# Nanobody mutations against a cupin barrel protein

This site asks a binder to cover greasy methionine and alanine surfaces, spread across strands and helices, while satisfying the glutamines and glutamates among them. The target is a bacterial Cupin 2 conserved barrel domain-containing protein. All structures and binding effects here are computed, so treat them as plausible guesses rather than measurements.

Target sequence: MREQKENMPVAMEQPGFKLLSPGAWGGMVVEYCECTERIDLGPMMEGLPDDKCPCPHWGYMLKGALHLQYADGTEEVIKDGDLYYMPEGHTGWFEPRSAMIIFSPEAEQKVVAEHIAKKMQG

Starting nanobody: EVQLVESGGGLVQPGGSLRLSCTTSTSLRSFALLGWYRQAPGKQRELVASIGYYDVTNYADSMKGRFTISRDNARNTVFLEMNNLTTEDTAVYYCNAKENIFSPGGDDYWGQGTQVTVSS

Predicted structure:
């Protein structure tokens, strides 16, 4: 299976942030993430264990950079051209004009999506 | 300007069913969370059901198994199917949309509400 960016459904669109996804392929949620502005992941992660994302991610950084902080205090920058593995227990922020391809296990991604929905309710 | 318009309310007998609709003026995909709330006379507004990205749903405990939230992105419409209604379900039902995932608890949009009356 394959898909071009232009044909991917919009999963979410927010000011300065766009997420495209055809859904899950082979048990992995496939996402194309674009940020035009600095996007802080912290508020979204608040309330998860250690206020960090429990979902691991694999993928490729197309442009810009993602600055990561892990629960153990380790820091990492994923920048354009990087193939990456982002283990569980991360938070961070995107630089403006960033884009990345993300593959995430379906079950763990659903936990994060459910958390976000509950947090948005207040 | 974002507008939410509810419809489908009315008078129904106990044990009956209703389907509420909420049509938005913009794409449903631009909202991080869509939901139905209700307010009975003399009570606080309470969550009924919500639907987030990837169609993740949440229901208030008292509504589980009786109510179903869904959406049709092509028609910019969110639905609430209500089954096995009782007089305790009598309330004004409101559609709600929350836009900003990165500032939870920020501004949201509300419809004007649709009355549901369950009466024997």

Numbering is sequential along each chain, with no antibody scheme. Mutations are always in the nanobody, and each variant is built on the current lead, initially the starting design.

## I101H

I101H is predicted to weaken affinity sharply. In CDR3, I101 packs against target M12, M44 and I116, and its backbone hydrogen-bonds to target Q14. With histidine, the complex has no reliable placement. A flat, polar ring probably suits this aliphatic patch poorly.

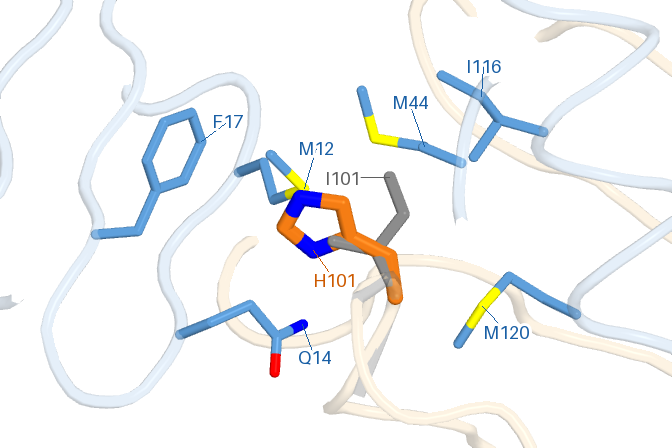
I101H beside target M12, Q14, M44 and I116, with the old side chain gray, the new one orange and target residues blue. Only one of the repeated predictions is pictured each time, with dashes for its possible hydrogen bonds; the text follows the consensus of the predictions, so the two can differ.

## I101N

The computed effect of I101N is strongly unfavorable. Again, no dependable binding mode emerges. Asparagine is close to isoleucine in size, so the two substitutions together suggest that polarity is the trouble at this position.

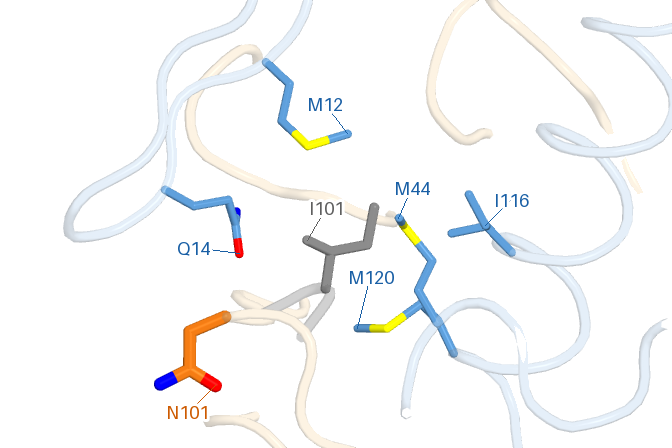
I101N overlaid on the earlier design's pose, near target M12, M44 and I116.

## L33Y+V56R

With L33Y+V56R, the current lead is expected to remain much the better binder. L33 in CDR1 rests on target A117, M120 and Q121, and V56 in CDR2 on target A113 and E114. Both replacements are larger and might crowd this helix, but the variant's orientation is too uncertain to blame either.

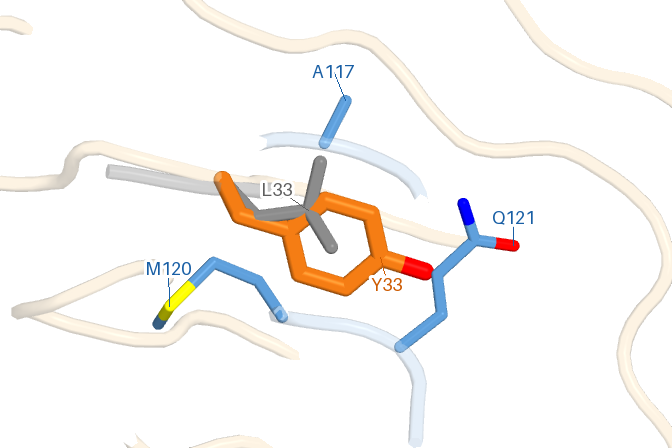
L33Y overlaid on the earlier design's pose, near target A117, M120 and Q121.

## F31Q+F102S

Relative to the current lead, F31Q+F102S is predicted to bind far worse. F31 in CDR1 only grazes target Q14, whereas F102 in CDR3 packs against target Q14, F17, I39 and M44. The variant cannot be placed convincingly. I suspect the loss of the F102 ring, though this pair cannot establish that.

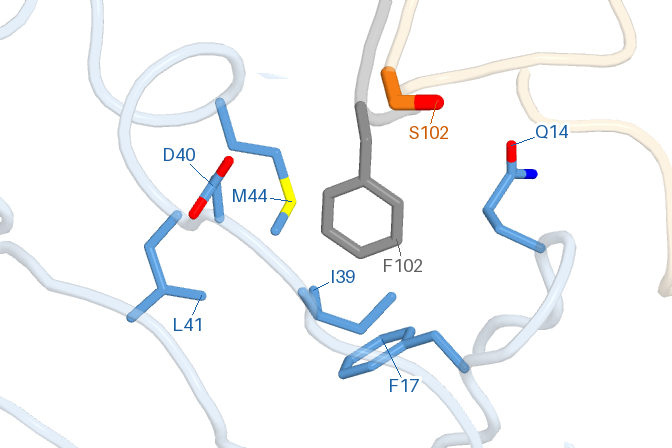
F102S with target Q14, F17, I39 and M44.

## L33Y+N100D

I read L33Y+N100D as a large predicted loss. Besides enlarging L33, it adds negative charge at CDR3 residue N100, whose backbone bonds to target Q14. No trustworthy pose results. Both variants containing L33Y fare badly, but each has a second mutation that could be responsible.

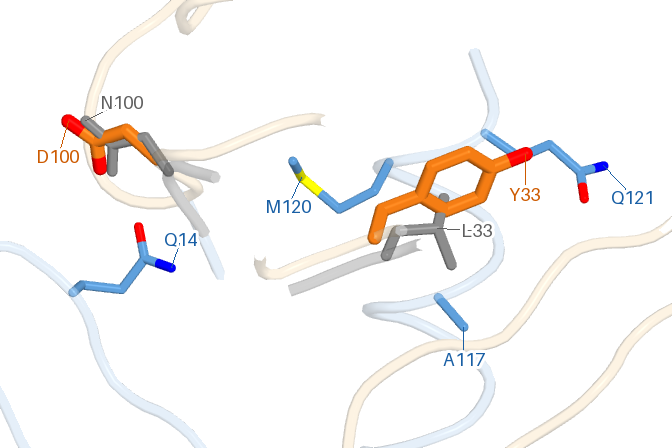
L33Y+N100D with target Q14, A117, M120 and Q121.

## F102L

F102L weakens predicted affinity. Leucine keeps the packing on target I39 and M44 but loses Q14 and F17. Being hydrophobic is apparently not enough here, since the broader ring reaches both sides of the pocket.

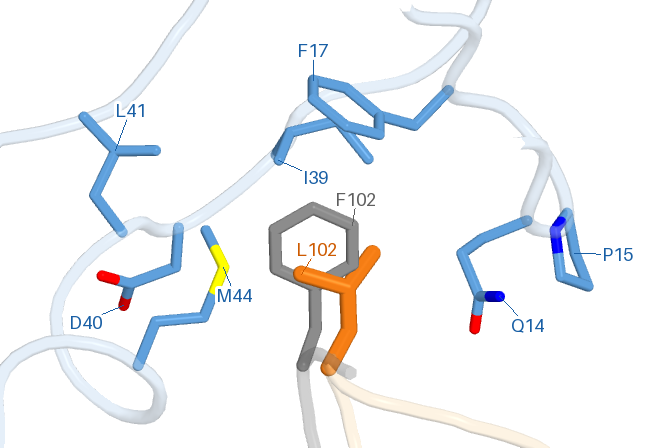
F102L among target Q14, F17, I39 and M44.

## Y53F

The modelled effect of Y53F is about neutral. Y53 in CDR2 packs on target M12 and A113, while phenylalanine keeps only M12. The hydroxyl seems to add little. The starting design remains the lead.

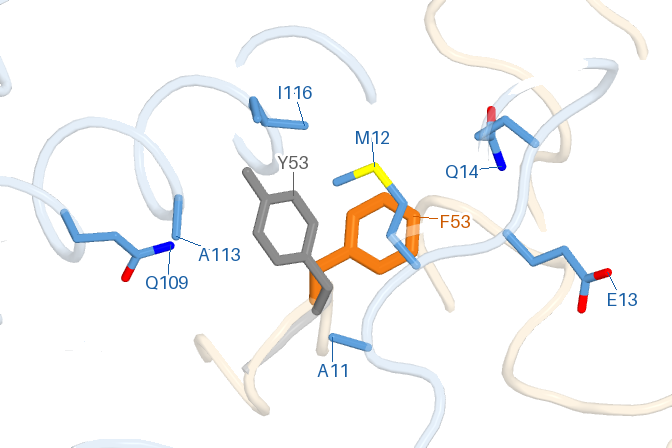
Y53F near target M12 and A113.

## G106P

With G106P, the current lead is predicted to be outperformed. G106 in CDR3 has no consistent target contact, whereas proline packs on target M120. Nanobody Y53 also gains a hydrogen bond to target Q14. Proline may help both by adding nonpolar surface and by stiffening the loop. This variant becomes the current lead.

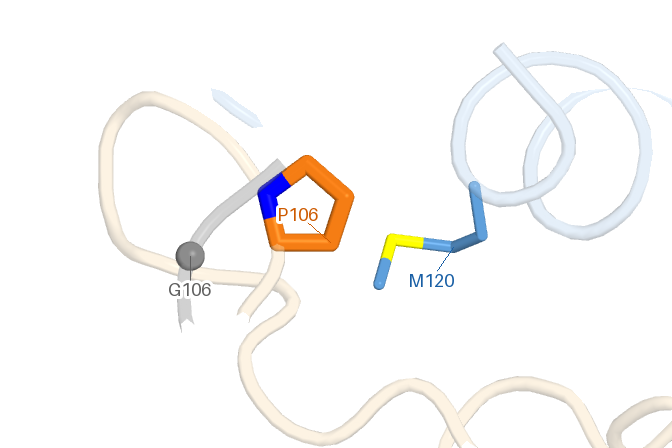
G106P beside target M120.

## P106R

Against the new lead, P106R is expected to bind worse. Arginine gives up the packing on target M120 and merely brushes target P15. Like glycine, it offers neither proline's contact nor its backbone restraint, which may explain the drop. P106 stays.

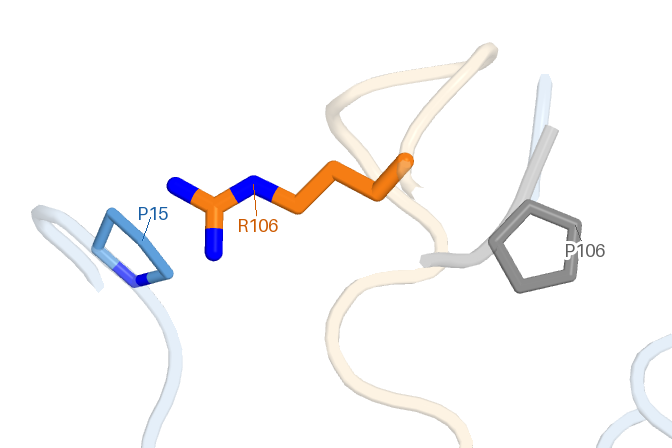
P106R near target P15, with the old binder overlaid on the new pose.

## F102L with P106 in place

Here I see F102L as a large loss in predicted binding. Leucine now touches target Q14 and I39 but loses F17 and M44. In both backgrounds it covers only part of the pocket and misses F17, which argues for the aromatic ring.

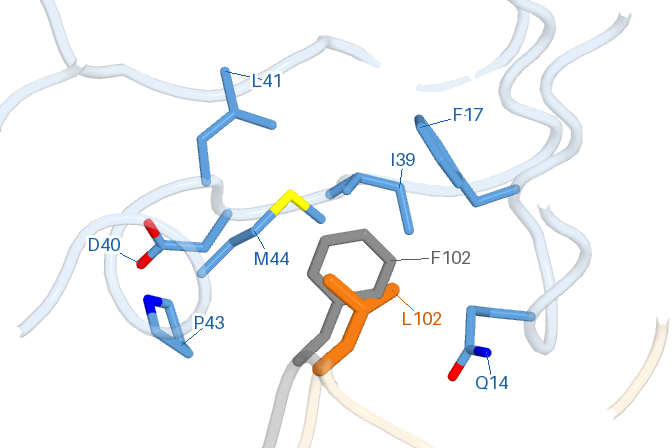
F102L in the P106 background, with target Q14, F17, I39 and M44.

## Y54A

Y54A greatly weakens computed affinity. Y54 in CDR2 packs on target A11, S21 and Q109 and hydrogen-bonds to E31, while alanine holds no lasting contact. Neighboring Y53 trades its bond to target Q14 for bonds to E31 and Q109 and packing on L19. It appears to move into the vacancy, but one tyrosine does not make up for two.

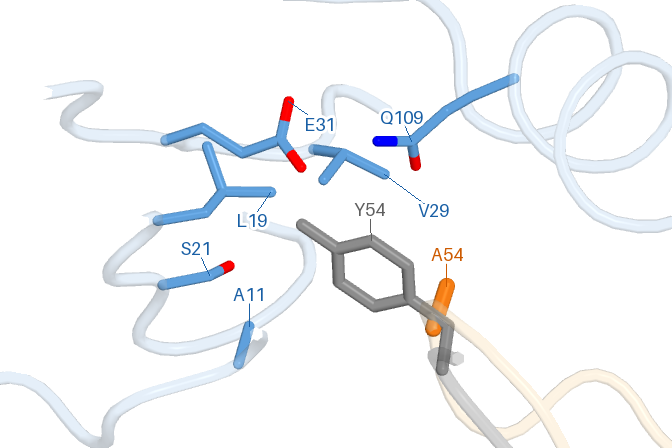
Y54A with target A11, L19, S21, E31 and Q109.

## R29P+P104R

The predicted effect of R29P+P104R is strongly favorable. In CDR1, R29 packs on target V10. Proline keeps that contact, adds M12 and makes a backbone-to-backbone hydrogen bond with E13. Nanobody Y53 also picks up target I116. Position 104 in CDR3 has no persistent contact as either residue.

The contacts point toward P29, perhaps bracing CDR1 against the target strand, but neither mutation is tested alone. Both carry forward with P106 in the current lead.

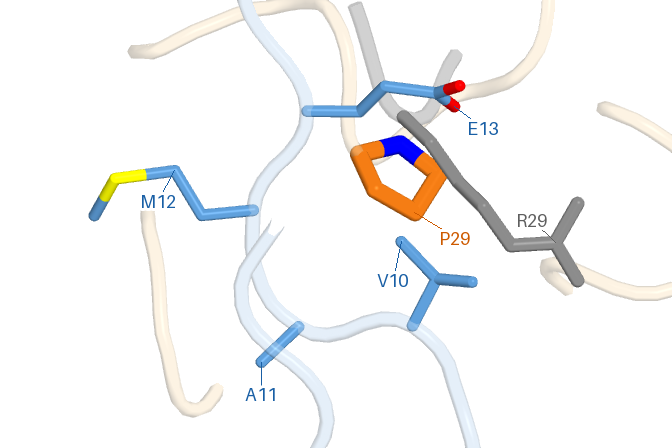
R29P alongside target V10, A11, M12 and E13.

## A32R

With A32R, the current lead should stay far ahead in predicted binding. A32 in CDR1 packs on target M120. Arginine keeps that contact and hydrogen-bonds to the backbone of M120 and Q121. However, nanobody L33 loses M120, and framework residues Y37 and L47 lose their hydrogen bond and packing, respectively, with target Q121. The long side chain seems to unseat the end of the helix.

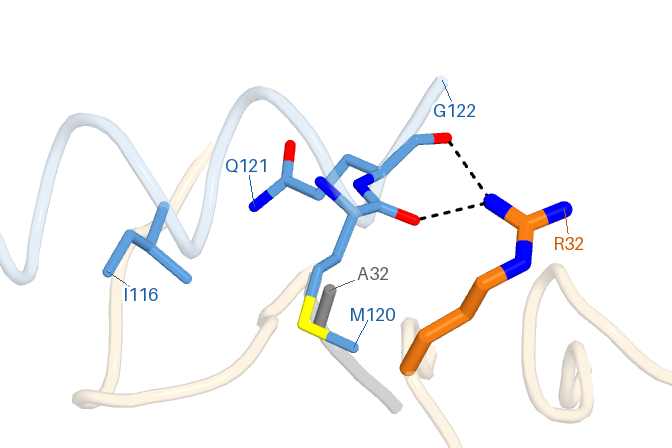
A32R near target I116, M120, Q121 and G122.

## Y54K

Relative to the current lead, Y54K is modelled as binding far worse. Lysine might pair with target E31 in principle, but it packs on A113 instead, giving up tyrosine's contacts with A11, S21 and E31. Y53 swaps partners just as it does with Y54A. Both results suggest a need for a ring that packs while presenting a hydrogen-bond donor.

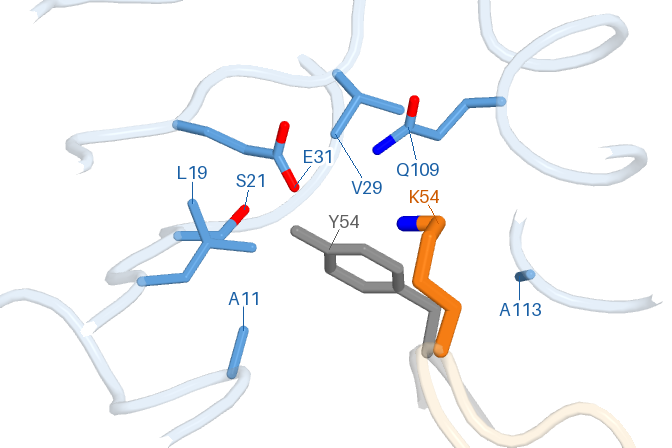
Y54K with target A11, S21, E31 and A113.

## Y53F with P29, R104 and P106 in place

To me, Y53F is a non-event for predicted binding. Y53 now packs on target A11, M12 and I116 and hydrogen-bonds to Q14. Phenylalanine keeps only M12 and I116, so that hydrogen bond seems dispensable. The lead retains tyrosine.

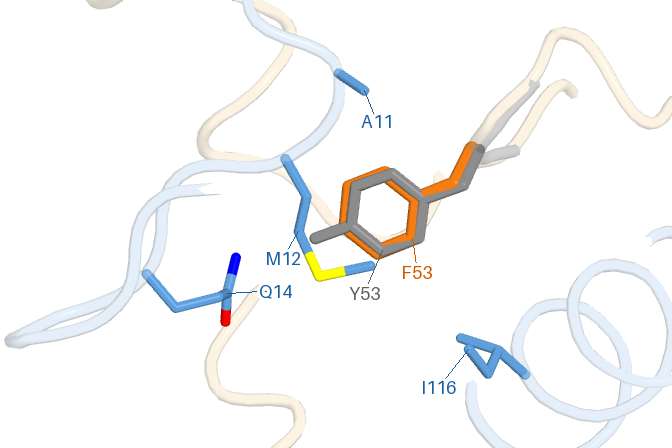
Y53F near target A11, M12, Q14 and I116.

## L33Q

L33Q is predicted to weaken affinity severely. Glutamine still touches target M120 and hydrogen-bonds to the A117 backbone, but loses leucine's packing on A117 and Q121. Nanobody Y37 and L47 also let go of Q121. As with A32R, a new hydrogen bond seems a poor trade for a well-seated helix.

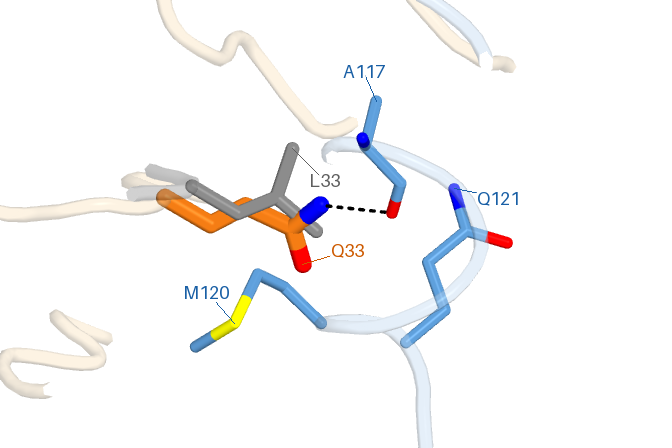
L33Q against target A117, M120 and Q121.

## E99W

The computed effect of E99W is roughly neutral. E99 in CDR3 only skims target M120. Tryptophan bonds to target Q14 through its backbone, which needs no indole ring, and nanobody Y54 gains packing on target V29. These additions bring no clear benefit, so E99 stays.

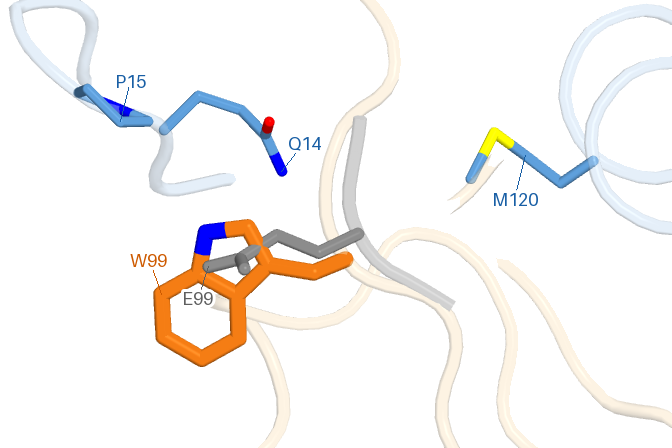
E99W near target Q14, P15 and M120.

## What this target wants

The best design overall is R29P+P104R+G106P. It is predicted to bind far better than the starting nanobody, and its interface is modelled with confidence.

Final nanobody: EVQLVESGGGLVQPGGSLRLSCTTSTSLPSFALLGWYRQAPGKQRELVASIGYYDVTNYADSMKGRFTISRDNARNTVFLEMNNLTTEDTAVYYCNAKENIFSRGPDDYWGQGTQVTVSS

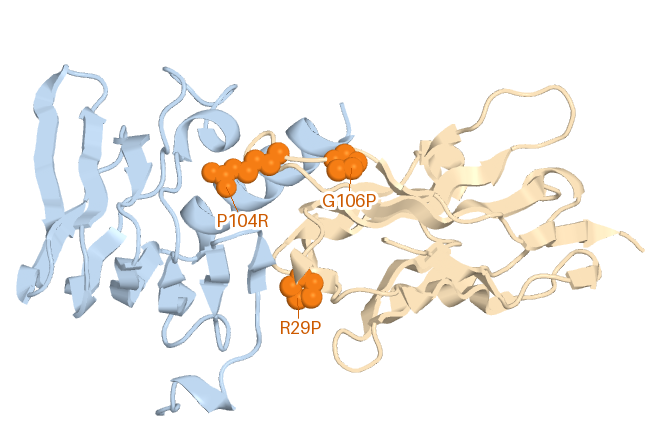
The whole final complex, with the target pale blue, the nanobody pale orange and the side chains that differ from the start as orange spheres.

The predictions favor a hydrophobic anchor in CDR3, with aliphatic I101 against target M12, M44 and I116, and aromatic F102 spanning target Q14, F17, I39 and M44. In CDR2 they favor tyrosine at 54, packing on target A11 and S21 while bonding to E31. Position 53 accepts either tyrosine or phenylalanine.

Along the target helix from A117 to Q121, the predictions favor small A32 and nonpolar L33, which leave nanobody Y37 and L47 in contact with target Q121. Proline is the best residue tried at 106. P29 fits against target V10 and M12, though its predicted benefit cannot be separated from that of R104.

The changes to avoid, going by the predictions, are polar residues at 101 or 33, a smaller side chain at 102, loss of the ring at 54, and arginine at 32 or 106. Here, a new hydrogen bond does not appear to repay the loss of close packing.